The target is the ribosome hibernation promoting factor from Leptospiraceae, a member of a protein family that helps bacteria keep idle ribosomes dormant. The site in question spans two of its helices and the nearby loops and strands, a surface where tyrosines lie among acidic and basic side chains.

Target sequence: MKINYTWKHLDRSEAAEKYADEKLERVTKFVQKIVSCDVSFEAIHGEIHANMKLHADGNNFNAHNQDKDIYVCIDGLEDKIISQTSKHHDKKSQH

Starting design, an 87-residue helical minibinder: SDYDKMKAELTPFAEEVFRTQDLSEIQFRNVLMDKVYELIEGFWGRVAKKYGLGKKHKKLIDAMRRAIRARLGKDVPQIIAEKKAAQ

Predicted starting complex, target first:
């Protein structure tokens, strides 16, 4: 899956993007057609705000997490986006 | 312990970054957390090889990686505070 990253008011971290690529790839188990995936990291008042927007299977999935630790933010995005996409996937498979 | 070894590598790295770079607090924290990620990935590469852990252990491996990162991440604020106090 290709993720488009945006960095606002903090330096790009190649390591954080690599980690996010690895963790967020799991979403492909629950969606078939990914149109786009956008992830942003923004420094606001001493914390990192991470936002994810996933357009897949005719739906828009959104996740947000904030923490002083960017890797905690990424873990939170993963947990939230998997929760949303797996619930949607389960509803479709219950026909 | 392997945790203590990772922390011992992090401390001199933090000192070098603080001495050589003019970073905001959030930038400094991010640089340290990138190092923490690197250390954890190296550690888990060795553990996985030693104990034959693979894809079927992914859930356990991920939980342990998160726990170690959380513990190392709690030490990072202390390192930042100590460096600022030494200014």
């Amino acid at each position: 899956m290709k993720i488009n990253y945006t960095w606002k008011h903090l330096d790009r971290s190649e390591a954080a993007e690599k980690y996010a690529d690895e963790k967020l790839e799991r979403v492909t188990k629950f969606v078939q057609k990914i149109v786009s995936c956008d992830v942003s990291f923004e420094a606001i008042h001493g914390e990192i705000h991470a936002n994810m927007k996933l357009h897949a299977d005719g739906n828009n999935f959104n996740a947000h997490n904030q923490d002083k630790d960017i890797y905690v933010c990424i873990d939170g995005l993963e947990d939230k986006i998997i929760s949303q996409t797996s619930k949607h996937h389960d509803k479709k498979s219950q026909h | 312990s392997d945790y203590d070894k990772m922390k011992a590598e992090l401390t001199p790295f933090a000192e070098e970054v603080f001495r050589t770079q003019d970073l905001s607090e959030i930038q400094f924290r991010n640089v340290l957390m990138d190092k923490v990620y690197e250390l954890i990935e190296g550690f888990w590469g060795r553990v996985a090889k030693k104990y034959g852990l693979g894809k079927k252990h992914k859930k356990l491996i991920d939980a342990m990686r998160r726990a170690i990162r959380a513990r190392l991440g709690k030490d990072v604020p202390q390192i930042i505070a100590e460096k600022k106090a030494a200014q």

All structures and binding effects described here were inferred by computation, and none was measured. Each step applied one or more mutations to the parent, meaning the best design up to that point, and was judged against it. Mutations always refer to the binder.

## Step 1: p.Gln27Phe and p.Arg66Lys

The pair p.Gln27Phe and p.Arg66Lys scored below the parent. Gln27, in the binder's second helix, had only grazed target Asp11, while Arg66, in the third, had formed salt bridges with target Asp75, Glu78 and Asp79. The variant could not be placed reliably on the target, so its contacts were unknown and neither mutation could be blamed alone. The starting design remained the parent.

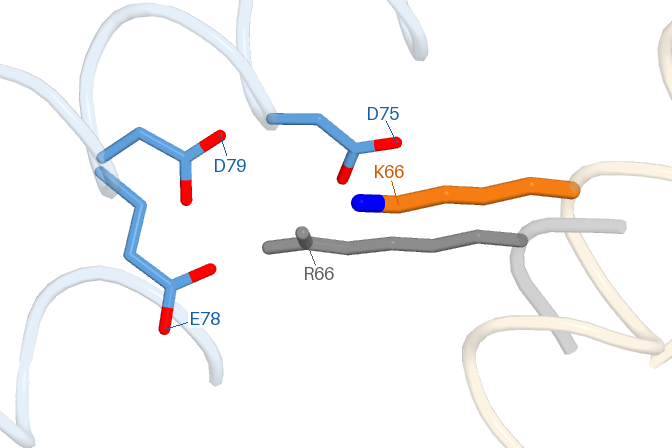
The p.Arg66Lys mutation beside target Asp75, Glu78 and Asp79, with the old side chain in gray, the new one in orange and target residues in blue. In every panel, a dashed line is a polar contact in that particular model; the text goes by what most predictions agree on, which may be fewer bonds.

## Step 2: p.Tyr37His

With p.Tyr37His, computed binding went up. In the second helix, the tyrosine had rested against target Ala15, Tyr19 and Tyr71. Histidine gave up the alanine but stayed with the tyrosines, suggesting that a compact aromatic ring suited this patch. Elsewhere, binder Arg29 gained a hydrogen bond to the backbone of target Gly46, while binder Ile26 and Asp34 lost some packing. His37 was carried forward.

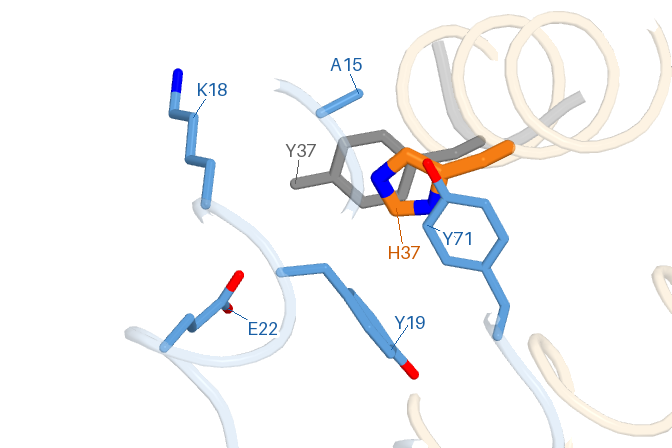
The p.Tyr37His mutation with target Ala15, Tyr19, Tyr71 and their neighbors.

## Step 3: p.Gln27Asn

The p.Gln27Asn variant outperformed the parent in silico. In that parent, the glutamine had made a hydrogen bond to target Asp11. Asparagine, shorter by a methylene, bonded to the backbone of Asp11 and nestled against both it and target Leu10, so the shorter amide seemed a closer fit for this loop. Binder Ile26 and Asp34 recovered some packing, although binder Arg29 lost its bond to target Gly46. Asn27 was kept.

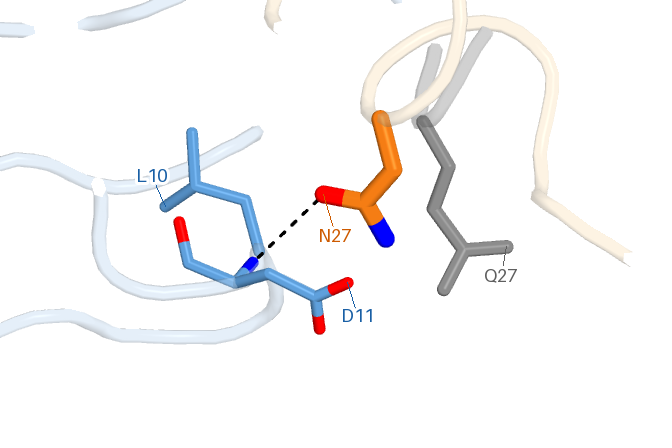
The p.Gln27Asn mutation next to target Leu10 and Asp11.

## Step 4: p.His37Ile

Introducing p.His37Ile made the design less likely to bind, by the model. Isoleucine touched target Tyr19 and Tyr71 just as histidine had, and binder Asn27 even added a hydrogen bond to target Asp11. The difference may have been shape, since a branched aliphatic side chain meets tyrosines differently from a flat ring. His37 stayed.

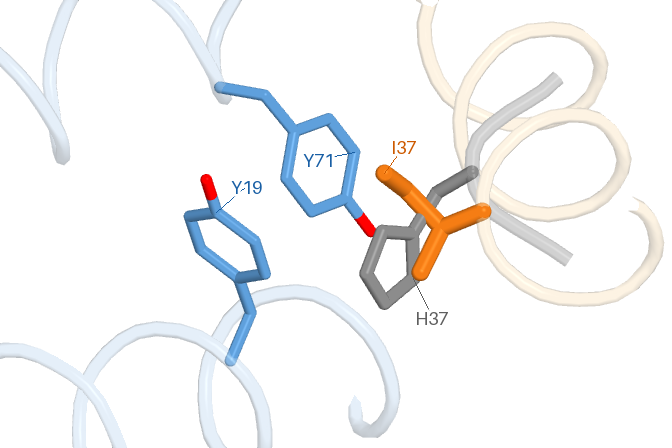
The p.His37Ile mutation alongside target Tyr19 and Tyr71.

## Step 5: p.Leu23Phe

The design carrying p.Leu23Phe was expected to be a weaker binder. Position 23 lies in a binder loop at the rim of the interface, where leucine and phenylalanine alike only brushed target Asp11. The contacts did not explain the drop, and the mutation was discarded.

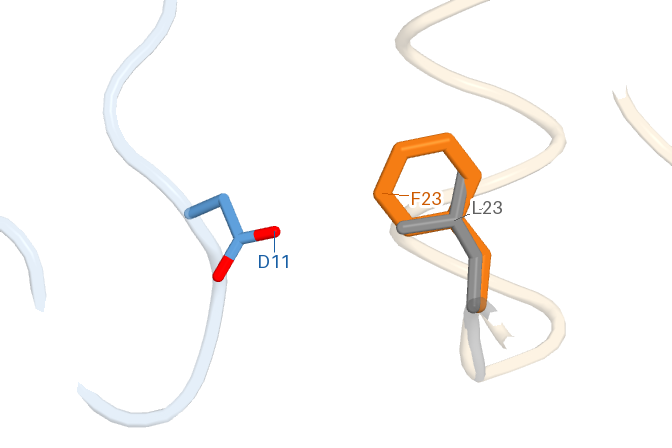
The p.Leu23Phe mutation near target Asp11.

## Step 6: p.Arg29Gly and p.Asp34Thr

Together, p.Arg29Gly and p.Asp34Thr sent computed binding sharply down. Both lie in the second helix, where Arg29 had leaned on target Lys68, and Asp34 had hydrogen-bonded to target Ser13 and Tyr71 while touching Ala15. No dependable bound arrangement emerged for the variant. Glycine can loosen a helix, and threonine lacks aspartate's carboxylate, so either could have contributed. Neither was kept.

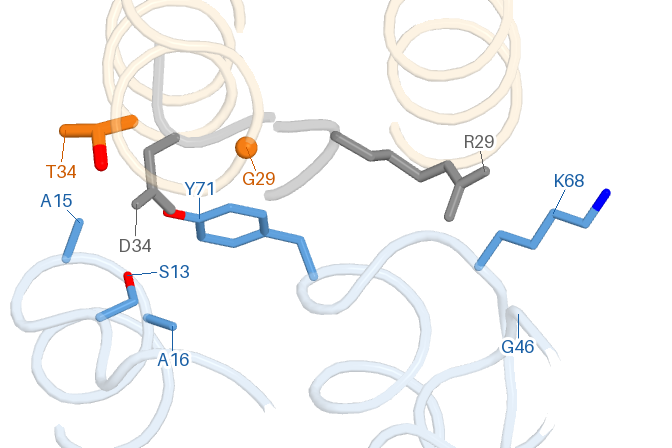
The p.Arg29Gly and p.Asp34Thr mutations among target residues including Ser13, Ala15, Lys68 and Tyr71.

## Step 7: p.His37Tyr

Restoring the starting residue with p.His37Tyr gave a design that scored below the parent. Both rings lay against target Tyr19 and Tyr71, so the contact partners alone did not distinguish them. The result agreed with step 2, now with Asn27 present, and the smaller histidine ring held its place.

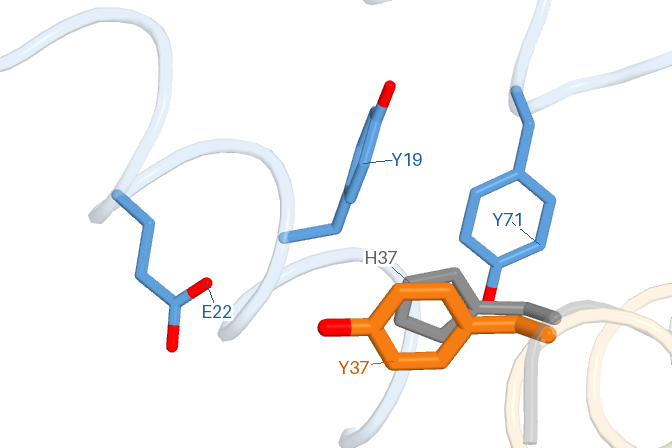
The p.His37Tyr mutation with target Tyr19, Glu22 and Tyr71.

## Step 8: p.Lys59Asn

After p.Lys59Asn, computed binding was essentially unchanged. Neither side chain at this third-helix position engaged the target consistently. The hydrogen bond from binder Arg29 to the backbone of target Gly46 reappeared without evident benefit, and the parent was retained.

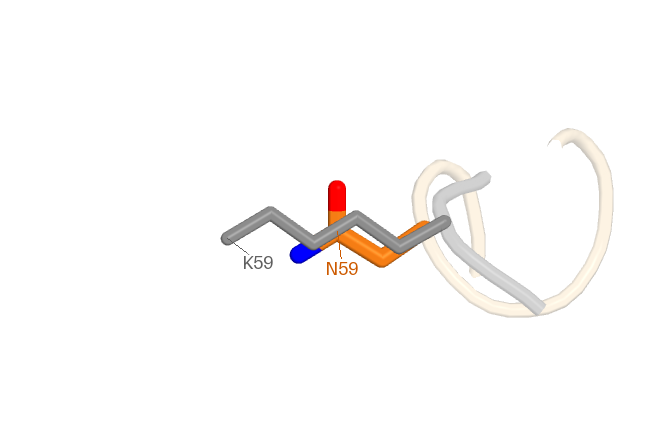
The p.Lys59Asn mutation, with no target residue near enough to draw.

## Step 9: p.Arg69Lys

The p.Arg69Lys variant underperformed in silico by a wide margin. From the third helix, arginine had lain against target Tyr71, whereas lysine only skimmed target Asp69 and Val72. Nearby, binder Arg66 lost its packing against target Asp75 and its salt bridge to Asp79. Because the mutation preserved positive charge, the position probably depended on arginine's reach and its flat guanidinium group, which suits an aromatic neighbor. Arg69 stayed.

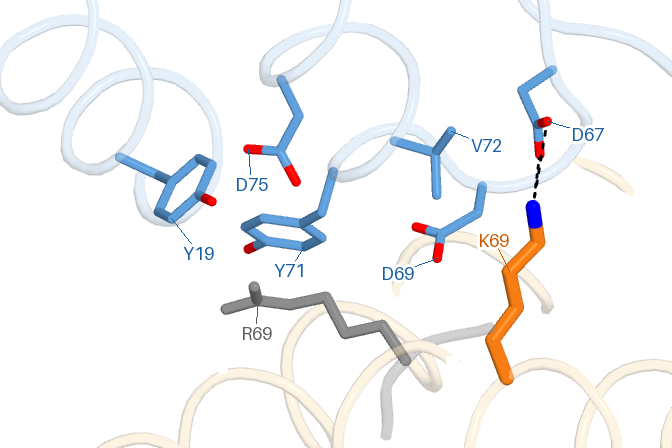
The p.Arg69Lys mutation amid target residues including Asp69, Tyr71, Val72 and Asp75.

## Step 10: p.Asp62Trp

With p.Asp62Trp, the model judged the design less likely to bind. The aspartate, in the third helix, had formed a salt bridge with target Lys23. Tryptophan made only glancing contact with target Lys23 and Arg26, apparently trading a matched charge for bulk that found little to rest on. It was not adopted.

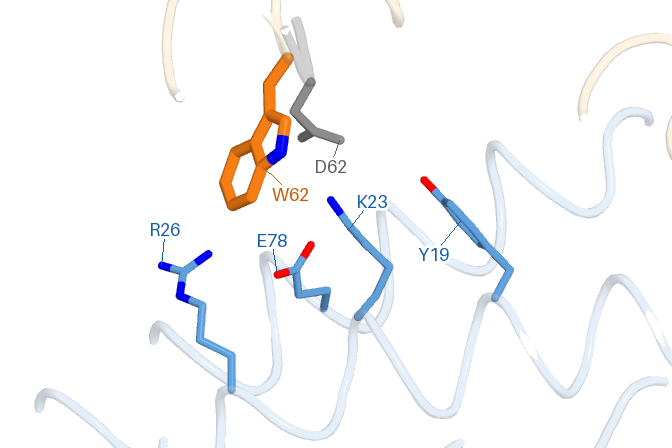
The p.Asp62Trp mutation with target Tyr19, Lys23, Arg26 and Glu78.

## Step 11: p.Arg66Asn

Computed binding went down with p.Arg66Asn. Arginine had pressed against target Asp75 and paired with the acidic cluster of Asp75, Glu78 and Asp79, while asparagine scarcely reached target Tyr19 and Asp75. A short, neutral side chain plausibly lacked the length and charge this patch called for. The parent stood.

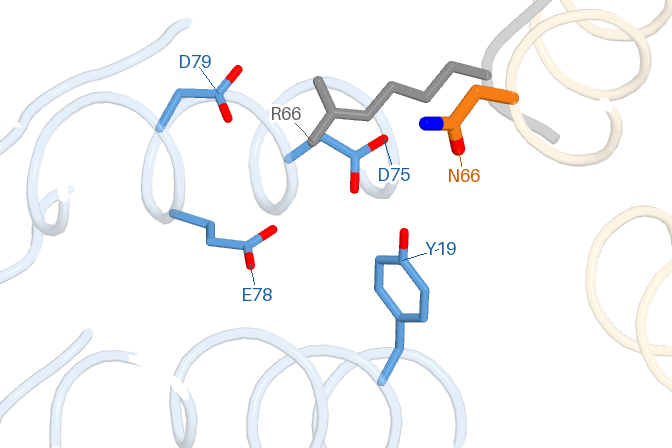
The p.Arg66Asn mutation facing target Tyr19, Asp75, Glu78 and Asp79.

## Step 12: p.Asn27Tyr

The p.Asn27Tyr design was expected to be a much weaker binder. Tyrosine still touched target Asp11, but lost asparagine's backbone hydrogen bond there and its contact with target Leu10. Binder Ile26 also came away from target Ala43, and binder Asp34 from target Ala15. A large ring may have kept the helix from settling, which would also fit the phenylalanine variant in step 1. Asn27 remained.

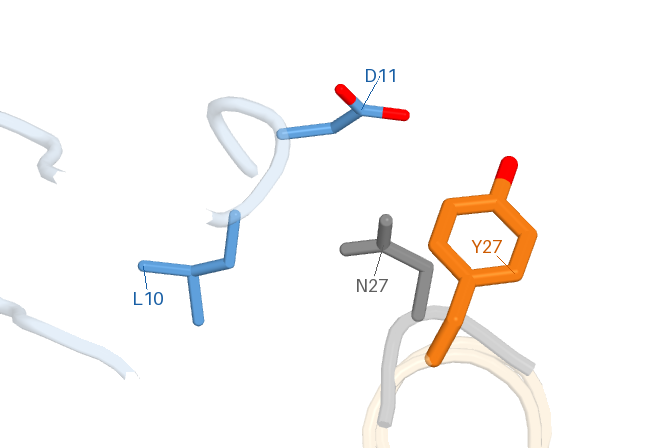
The p.Asn27Tyr mutation beside target Leu10 and Asp11.

## Step 13: p.Pro77Asp

The design with p.Pro77Asp scored far above the parent. Proline had made no lasting contact with the target, whereas aspartate formed a salt bridge with target Lys68. Removing a proline may also have steadied the third helix, since proline cannot donate a backbone hydrogen bond, and this step could not separate the two effects. Among the shifts elsewhere, binder Arg29 replaced binder Met33 against target Asp69 and sat close to the like charge of target Lys68. Asp77 joined the parent.

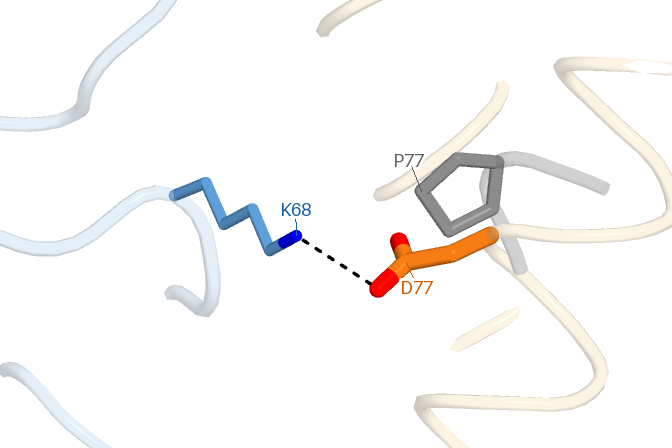
The p.Pro77Asp mutation and target Lys68.

## Step 14: p.Lys49Ala and p.Glu82Asp

Combining p.Lys49Ala and p.Glu82Asp left the design scoring about level with the parent. These positions, in the second and third helices respectively, had no persistent target contact before or after, consistent with their tolerance of change. Neither mutation was carried forward.

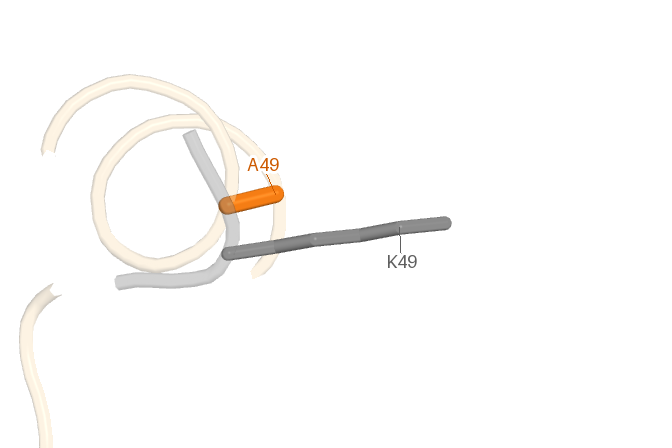
The p.Lys49Ala mutation, with no target residue within drawing distance.

## Step 15: p.Asp34Ile and p.Arg65Lys

The variant bearing p.Asp34Ile and p.Arg65Lys underperformed in silico. Isoleucine preserved the contact with target Ala15 but could not make aspartate's hydrogen bonds to target Ser13 and Tyr71. In the third helix, Arg65 had sat near the positive charge of target Lys23, and its replacement had no regular partner. Binder Arg29 also lost a salt bridge to target Asp69, and binder Arg69 a hydrogen bond to target Tyr19. Losing the Asp34 bonds was a plausible cause, though not an isolated one, and both mutations were dropped.

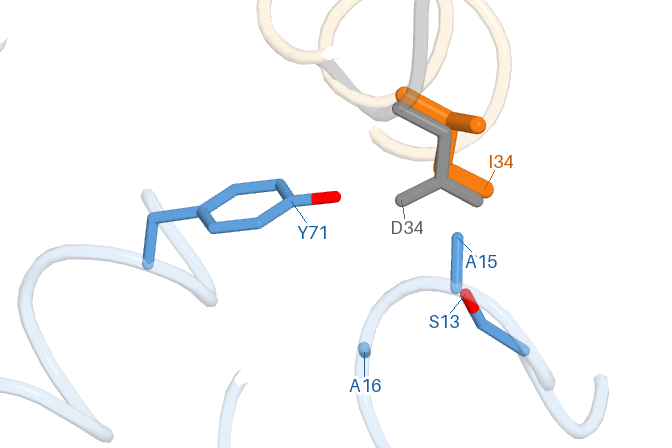
The p.Asp34Ile mutation with target Ser13, Ala15, Ala16 and Tyr71.

## Step 16: p.Lys58Glu

By the model, the p.Lys58Glu design was about as likely to bind as the parent. Neither residue at this third-helix position held a stable contact with the target. Binder Arg65 moved away from target Lys23, but easing that possible repulsion brought no clear gain. Lys58 stayed.

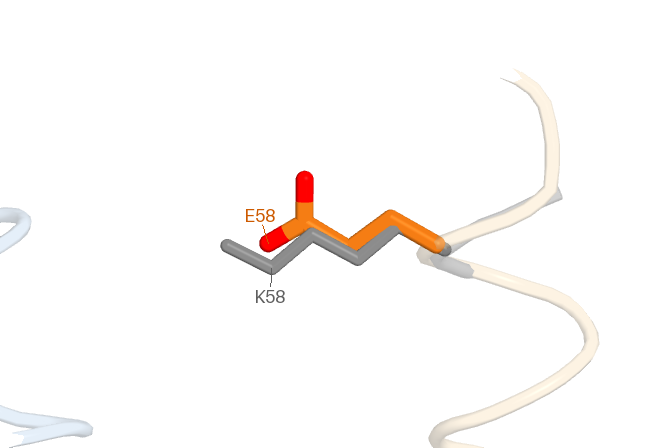
The p.Lys58Glu mutation, with no target residue close enough to show.

## Step 17: p.Trp44Leu and p.Arg66Lys

With p.Trp44Leu and p.Arg66Lys, computed binding went up. Position 44, in the second helix, had no sustained target contact with either side chain. Lys66 still lay against target Asp75 but lacked arginine's salt bridges. Elsewhere, binder Ile26 gained packing with target Leu10 and binder Arg65 with target Tyr19, while binder Asn27 lost a hydrogen bond to target Asp11. Contacts at the mutated positions did not explain the gain. Both mutations were kept.

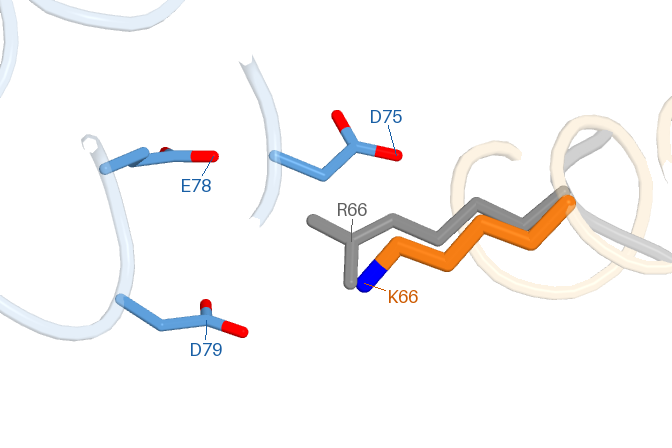
The p.Arg66Lys mutation opposite target Asp75, Glu78 and Asp79.

## Step 18: p.Lys66Arg

The reversal p.Lys66Arg scored about the same as the parent. Arginine, like lysine, rested on target Asp75, and its earlier salt bridges did not return. Either long, positive residue therefore seemed acceptable. This pointed to p.Trp44Leu as the likelier source of the previous gain, perhaps through the binder's own packing. Lys66 was retained.

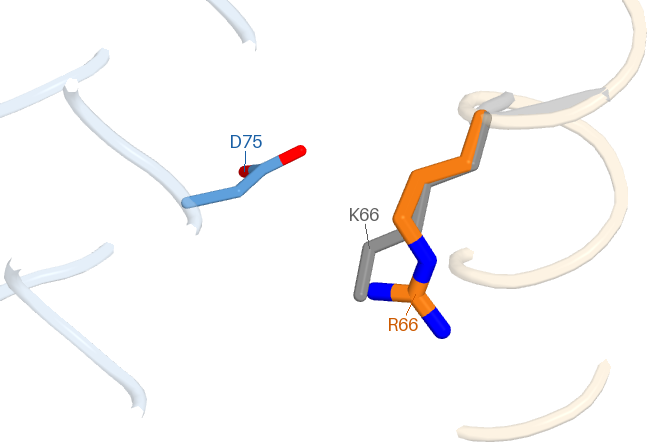
The p.Lys66Arg mutation next to target Asp75.

## The final design

The best design overall came from step 17 and carried p.Gln27Asn, p.Tyr37His, p.Trp44Leu, p.Arg66Lys and p.Pro77Asp. It scored far above the start, and its interface was predicted with confidence.

Final sequence: SDYDKMKAELTPFAEEVFRTQDLSEINFRNVLMDKVHELIEGFLGRVAKKYGLGKKHKKLIDAMRKAIRARLGKDVDQIIAEKKAAQ

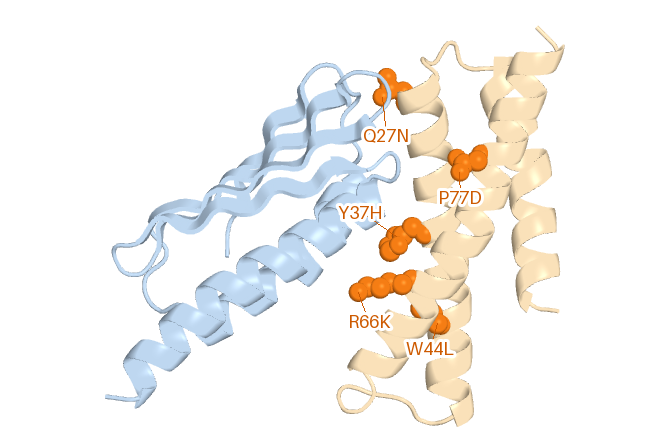
The whole final complex, with the target in pale blue, the binder in pale orange and side chains that differ from the start as orange spheres.

## What this target wants

Along the binder's second helix, the predictions favored compact polar side chains: asparagine at 27 for the backbone of target Asp11, and histidine at 37 against target Tyr19 and Tyr71. Aspartate at 34, bonded to target Ser13 and Tyr71, also looked valuable, though it was only changed in paired mutations. Binder Ile26 and Met33 supplied hydrophobic packing but were never varied, and binder Arg29, against target Lys68 and Asp69, was never changed alone.

Along the third helix, the predictions favored complementary charge: aspartates at 62 and 77 for target Lys23 and Lys68, and lysine or arginine at 66 beside target Asp75. Position 69 called specifically for arginine, which met target Tyr71 and Asp75. Away from the interface, leucine appeared preferable to tryptophan at 44.

By the model, the things to avoid were large aromatics at binder positions 23, 27 and 62, tyrosine or isoleucine at 37, a short neutral residue at 66, lysine at 69 and proline at 77. The substitutions tried at 49, 58, 59 and 82 made little predicted difference.